# Mutational analysis of a minibinder against PdtaR

The site on the bacterial putative transcriptional regulatory protein PdtaR mixes exposed hydrophobic side chains with polar and charged ones. A binder must therefore cover nonpolar surface while compensating any polar groups that it removes from water.

Target sequence: MKRILLVEDDKHLQFLIREELVDEGYEVVIAGDGIEAMSLLQAEDARNPDLIILDIRMPRMDGFETMGHILKSRVDSPIIIHSAFSGYKNHPLTMAADAYVVKSHDFTRLKATVSELLGAKDSVYPALVAQAV

The starting design was an 85-residue minibinder: DLDLEAFARQIFRALGGPPEELEVFREGDAEVLVASREGDSLEIRAEGDLVRVKLRFGPVVSPPKVVEVTMSREEFEEVHREASQ

In silico complex, binder last:
């Protein structure tokens, strides 16, 4: 079973996204901000998630700082930036992510991107992930 | 004009602290910033309407990651402004 770390501070979005991903057969772990996310990733016997979904705008530790910590760590999970704004797309730290998906009331694009990255992780030749606008 | 130093300091803050070395200079018509902290390095090259950013960083025990981004000056200002909020 693939495990997804969802880093999102909006409780309503946490619930909706978790339900969509669980329906696809994934295990979902939720962190409400970057501090909680790093605590989960750094736990003594933590298994790295198979994929991370990371919001940018969060209290205490935002997604830019969280991205910096992840990239400096041993965590090698693919990362999807899930943001309300397309304007962060060209920021060097968000460009280090494997995909950028703009938040939408329709989760089709997010789910497709998750599936593609998890499929690429299982294959010898990782597939290019389709860009969301 | 573009504030390359402020942008670089923002990036390094996310990577753990201020740059240990930072220089801004010109190479022909390009304005160039180079900065480093520990094993991380950043180069920003602004020439005409193009801004090229190369960021090299990595965990202590893994191969370094390299990100290269090219954007317009307008895109650079937008990215910097929005990331500073």
């Amino acid at each position: 079973m693939k495990r997804i770390l969802l880093v999102e501070d909006d409780k309503h979005l946490q619930f909706l996204i978790r339900e969509e991903l669980v329906d696809e057969g994934y295990e979902v772990v939720i962190a409400g901000d970057g501090i909680e996310a790093m605590s989960l990733l750094q736990a003594e016997d933590a298994r790295n998630p198979d994929l991370i979904i990371l919001d940018i705008r969060m209290p205490r530790m935002d997604g830019f700082e969280t991205m910096g910590h992840i990239l400096k760590s041993r965590v090698d999970s693919p990362i999807i930036i899930h943001s309300a704004f397309s304007g962060y797309k060209n920021h060097p730290l968000t460009m280090a992510a494997d995909a950028y998906v703009v938040k939408s009331h329709d989760f089709t694009r997010l789910k497709a991107t998750v599936s593609e990255l998890l499929g690429a992780k299982d294959s010898v030749y990782p597939a290019l992930v389709a860009q969301a606008v | 004009d573009l504030d390359l130093e402020a942008f670089a300091r923002q990036i390094f803050r996310a990577l753990g602290g201020p740059p240990e070395e930072l220089e801004v200079f010109r190479e022909g018509d390009a304005e160039v910033l180079v900065a480093s902290r520990e094993g991380d390095s950043l180069e920003i090259r602004a020439e005409g309407d193009l801004v090229r950013v190369k960021l090299r960083f990595g965990p202590v025990v893994s191969p370094p990651k390299v990100v290269e981004v090219t954007m317009s000056r307008e895109e650079f200002e937008e990215v910097h402004r929005e990331a500073s909020q």

All structures and all gains, losses and neutral effects described here were estimated by computation rather than measured. Each variant was compared with its parent sequence, the best design at that point. Mutations always refer to the binder, and target residues are labelled as such.

## F7H, V79N and E82V

The variant combining F7H, V79N and E82V was inferior by the score. In helix 1, F7 had rested against target H91 and P92, whereas the more polar histidine found no stable partner. In helix 2, N79 hydrogen-bonded to the backbone of target N90, and V82 kept contact with target Y88 but lost the hydrogen bond to target R57.

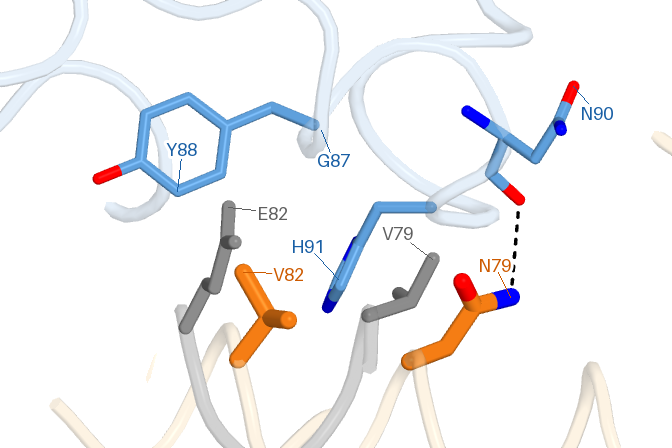
V79N and E82V near target G87, Y88, N90 and H91, with old side chains gray, new ones orange and target residues blue. These views use one predicted model apiece and draw its polar contacts as dashes; only those that persist from model to model count as bonds in the text.

## E82D and A83L

Together, E82D and A83L were predicted to diminish binding. The shorter D82 lost the hydrogen bond to target R57 and only grazed target Y88. L83 reached beyond target F64 to target H91, which binder F7 no longer touched, suggesting competition for space.

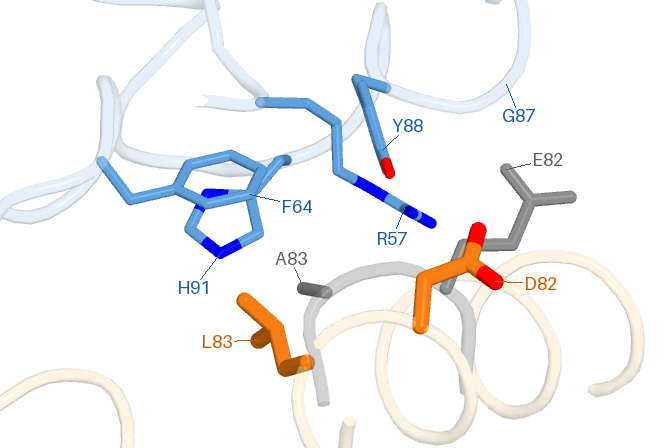
A83L and E82D beside target R57, F64, G87, Y88 and H91.

## D40E and K65E

D40E with K65E was computed to be about neutral and was not retained. On strand 3, E40 preserved the salt bridge to target K72, so either acid appeared acceptable there. K65, on strand 5, had only a marginal contact with target L71 to lose.

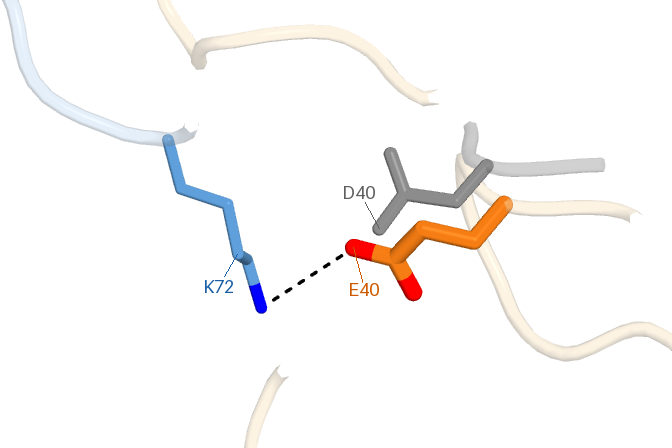
D40E beside target K72.

## D40Y and P59Y

The pair D40Y and P59Y was computed to be unfavorable. Both tyrosines lay against target K72, and the loop residue Y59 hydrogen-bonded to its backbone. These interactions apparently did not make up for the lysine's lost salt bridge with binder D40 and lost contact with binder L15.

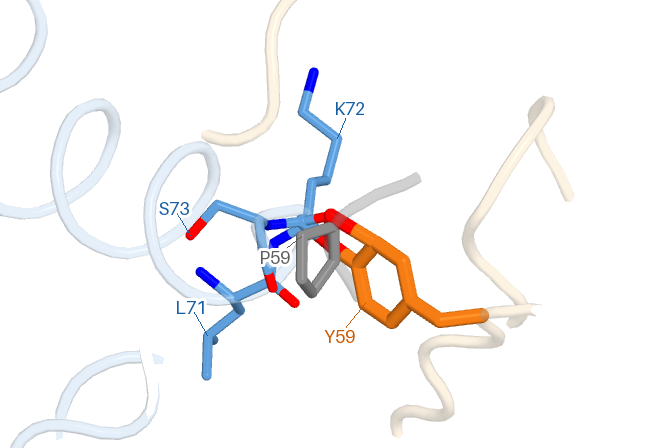
P59Y near target L71, K72 and S73, with the old binder superimposed on the new pose.

## A14I, P64E and V69E

Combining A14I, P64E and V69E was predicted to diminish binding sharply. The complex could not be modelled reliably, leaving no new contacts to interpret. V69 on strand 5 had touched target N90 and M95, where a charge might be costly, but no single mutation could be blamed.

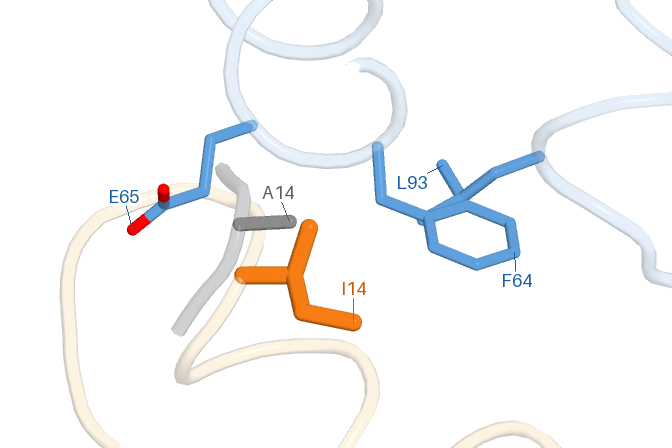
A14I with target F64, E65 and L93.

## G58A, V60E and V61D

The loop variant G58A, V60E and V61D was superior by the score and became the parent sequence. Positions 58 and 60, previously in only glancing contact, now formed backbone hydrogen bonds with target K72, and E60 lay along target S73 and R74. D61 replaced the valine's contact with target R74 by a salt bridge. An acidic loop plausibly suited this basic stretch, although the individual contributions were not separated.

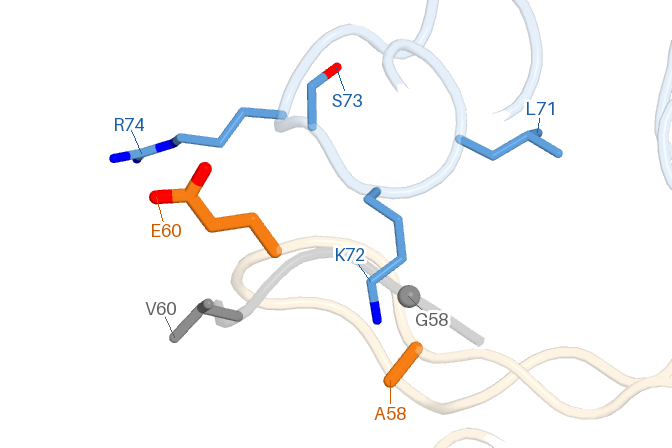
V60E and G58A alongside target L71, K72, S73 and R74.

## A14L and F57M

A14L with F57M left predicted binding essentially unchanged, and the parent sequence was kept. In helix 1, L14 exchanged a backbone hydrogen bond with target H69 for contacts with target F64, E65 and L93. On strand 4, M57 covered target L71 as phenylalanine had. Binder F7 lost target H91, possibly offsetting the added packing.

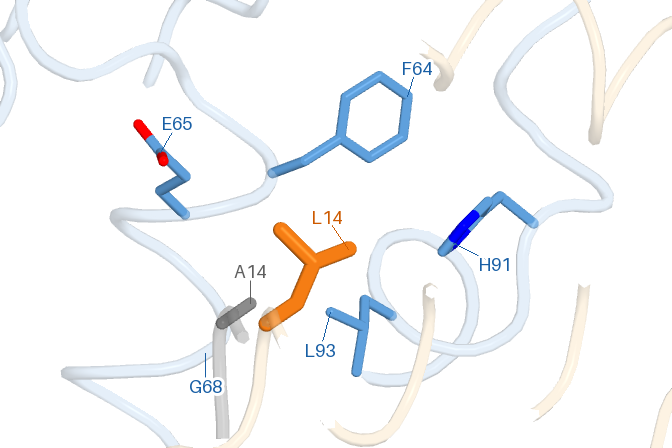
A14L among target F64, E65, G68, H91 and L93.

## A14Q, D40N and E82R

The combination of A14Q, D40N and E82R was computed to be strongly unfavorable. Q14 reached the same residues as leucine had, but the other mutations removed salt bridges to target K72 and R57, and R82 brought positive charge toward that target arginine. Helix 1 also lost contacts with target H91 and P92.

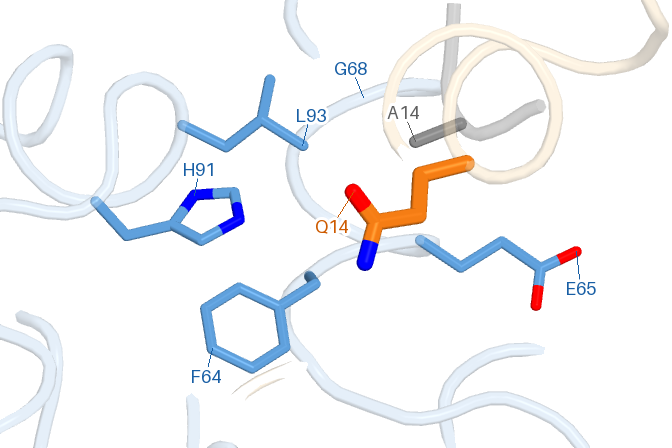
A14Q among target F64, E65, G68, H91 and L93.

## L15F and A83I

With L15F and A83I, the design was far inferior by the score. F15 failed to keep the leucine's contact with target K72. I83 extended to target H91, while binder F7, Q10 and I11 lost contacts with target H91 or P92. As with A83L, extra bulk may have crowded helix 1.

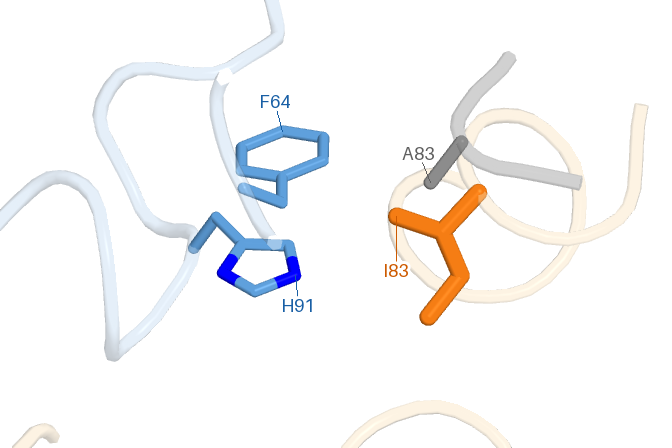
A83I beside target F64 and H91.

## Q10L and E75P

Q10L and E75P together were predicted to diminish binding greatly, and no dependable binding geometry emerged. Leucine could not reproduce the hydrogen bond from Q10 to target H91, and proline may have distorted helix 2 near target N90. Either could have contributed.

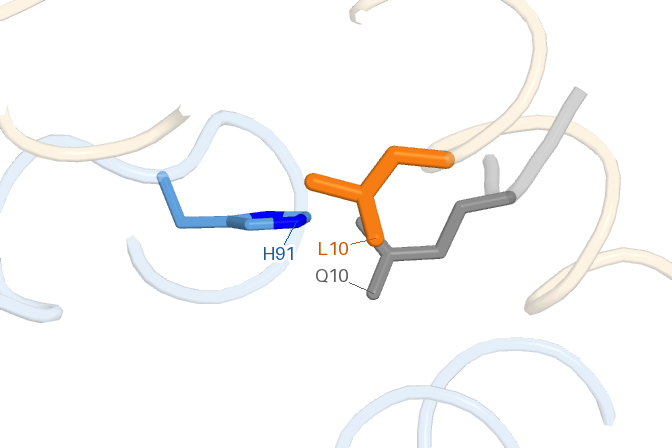
Q10L with target H91.

## F7V, D40N and E78K

The variant carrying F7V, D40N and E78K was markedly inferior by the score. The small V7 no longer reached target H91 or P92, and binder Q10 lost its hydrogen bond. Neutral N40 touched target K72 without pairing with its charge, and K78 gave up the glutamate's contact with target F85.

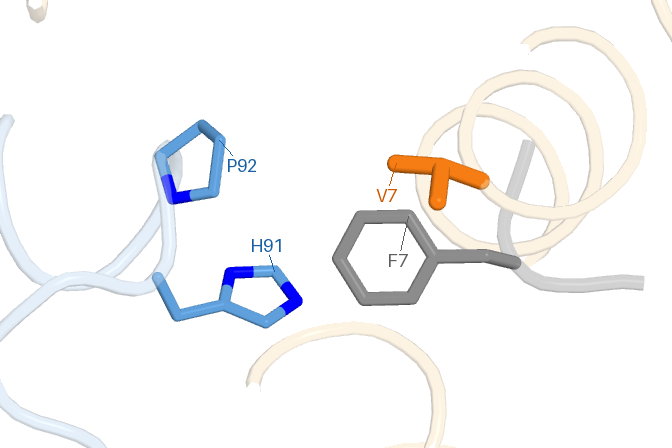
F7V near target H91 and P92.

## A14M and T70S

A14M with T70S was computed to be unfavorable. M14 traded the backbone hydrogen bond with target H69 for contact with target F64 and L93, while binder position 70 stayed off the interface. Binder F7 and Q10 both disengaged from target H91. The Q10 bond had survived in the neutral A14L variant, which may explain the difference.

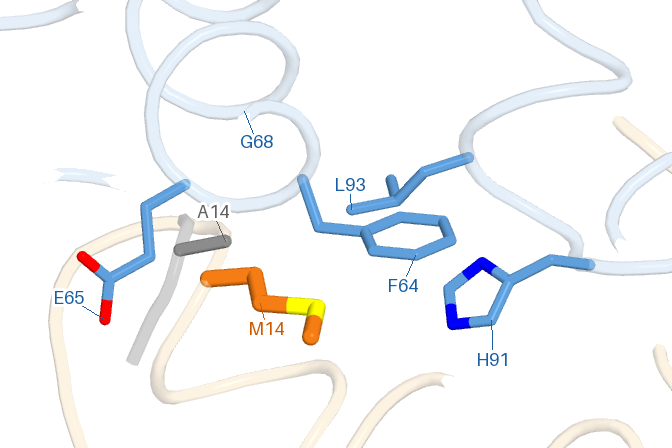
A14M among target F64, E65, G68, H91 and L93.

## F57Y and E82Y

F57Y and E82Y were jointly predicted to boost binding, and both entered the parent sequence. Y57 remained against target L71. Y82 gave up the salt bridge to target R57 and contact with target F85, lying instead against target G87 and Y88, while binder V79 regained target N90. An aromatic ring may have covered this target loop better than glutamate, but neither tyrosine was tested alone.

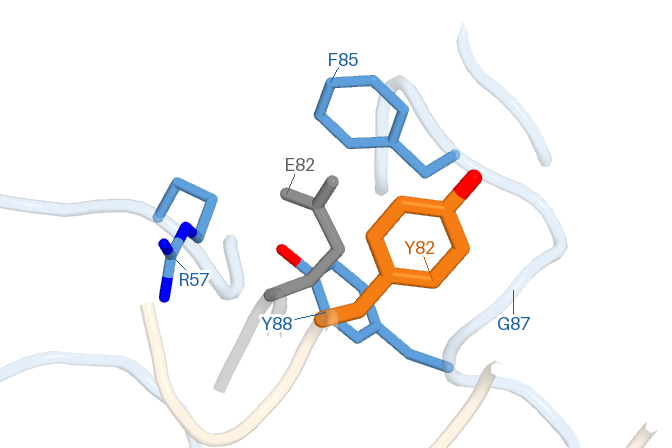
E82Y near target R57, F85, G87 and Y88.

## F7R and E68D

Introducing F7R and E68D was computed to be highly unfavorable. R7 lost the ring's contacts with target H91 and P92, and a new salt bridge from binder R13 to target E65 evidently did not compensate. Binder position 68 had no persistent contact in either form, making F7R the likelier cause.

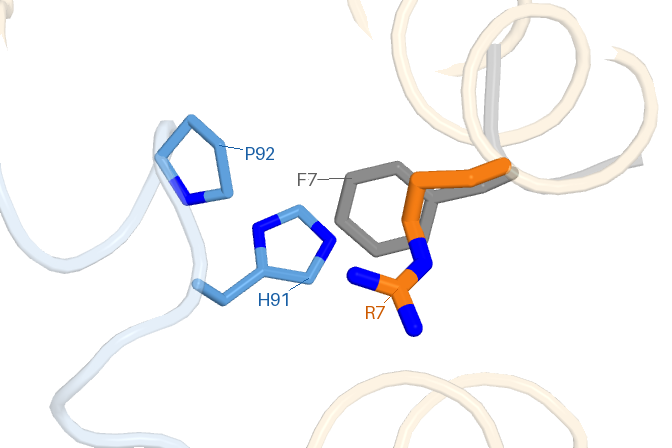
F7R near target H91 and P92.

## L55P and Q85H

The L55P and Q85H variant was inferior by the score. P55 engaged target P92 more closely than leucine had, but binder F7 and I11 lost target H91. Proline lacks a backbone NH and may have disturbed strand 4. The binder's terminal residue still only brushed target R57.

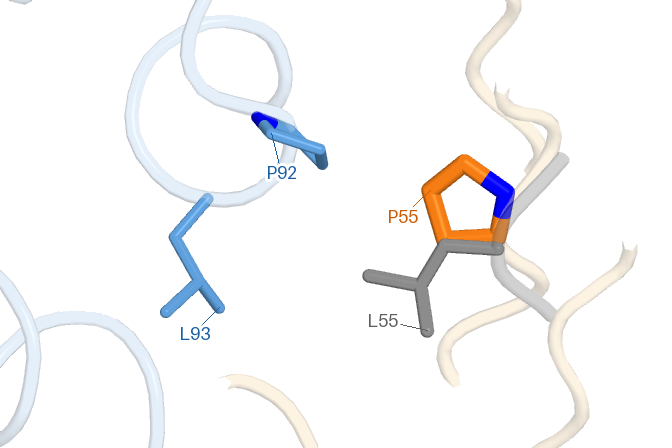
L55P beside target P92 and L93.

## A46K, Y57F and Y82E

A46K with the reversions Y57F and Y82E was predicted to diminish binding. F57 still met target L71, and E82 recovered the salt bridge to target R57 but lost target G87. Since binder position 46 lay off the interface, this supported a benefit from one or both tyrosines.

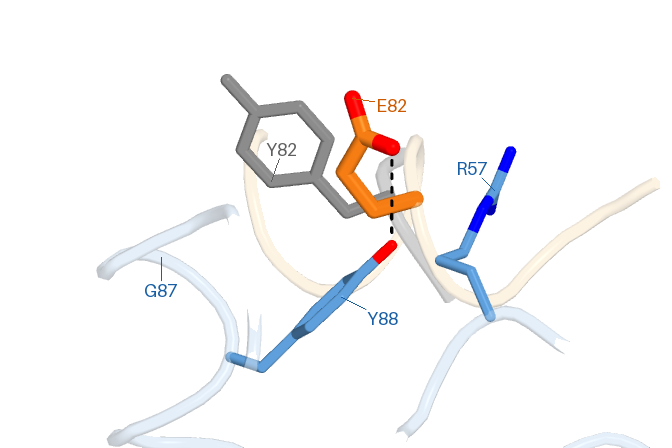
Y82E near target R57, G87 and Y88.

## L55I and E75G

L55I with E75G proved far inferior by the score. I55 settled against target P92, while binder I11 shifted from target H91 and P92 to target L93. G75 lost a slight contact with target N90 and may have destabilized helix 2. The contacts alone did not explain so large a decline.

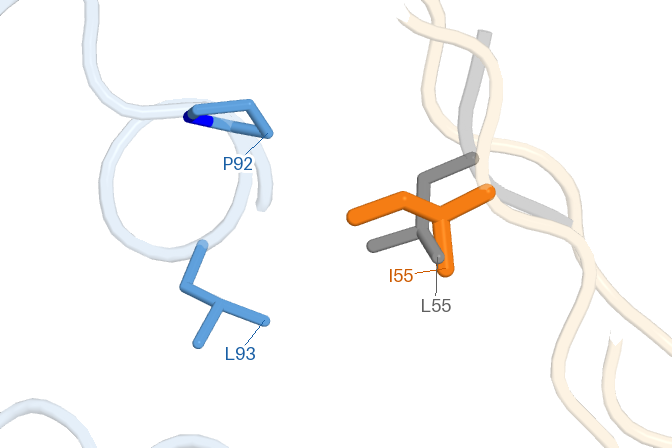
L55I beside target P92 and L93.

## Final design and preferences of the site

The best design carried G58A, V60E, V61D, F57Y and E82Y and was far superior to the start by the score, with a confidently predicted interface.

Final sequence: DLDLEAFARQIFRALGGPPEELEVFREGDAEVLVASREGDSLEIRAEGDLVRVKLRYAPEDSPPKVVEVTMSREEFEEVHRYASQ

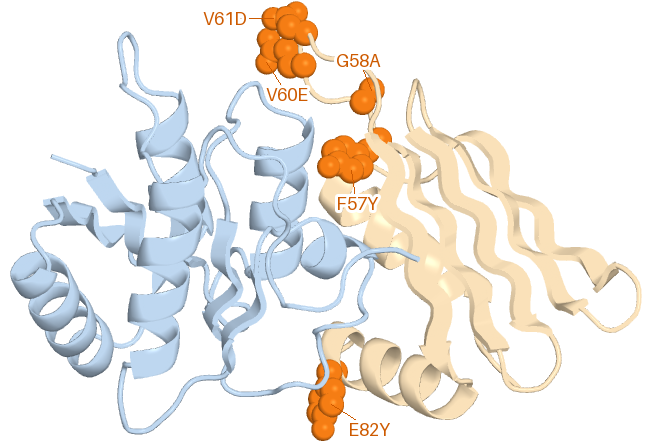
The final complex, with the target pale blue, the binder pale orange and side chains that differ from the start as orange spheres.

The predictions favored a core in which binder F7 and I11 covered target H91 and P92, with Q10 hydrogen-bonded to the histidine. Nonpolar binder residues V53, V67, V69, M71 and V79 surrounded this region. At the basic edge, they favored an acid at binder position 40 for target K72, plus a loop with A58, E60 and D61 offering backbone hydrogen bonds to that lysine and negative charge to target R74. Tyrosines at binder positions 57 and 82 were favored as a pair, the first against target L71 and the second against target G87 and Y88.

Disfavored variants included those that replaced binder F7 or Q10, removed the charge at position 40, enlarged A83, altered L55, or put proline or glycine into helix 2. New contacts generally brought no predicted gain when helix 1 loosened its hold on target H91. Because mutations were always combined, these preferences for individual positions remained inferences.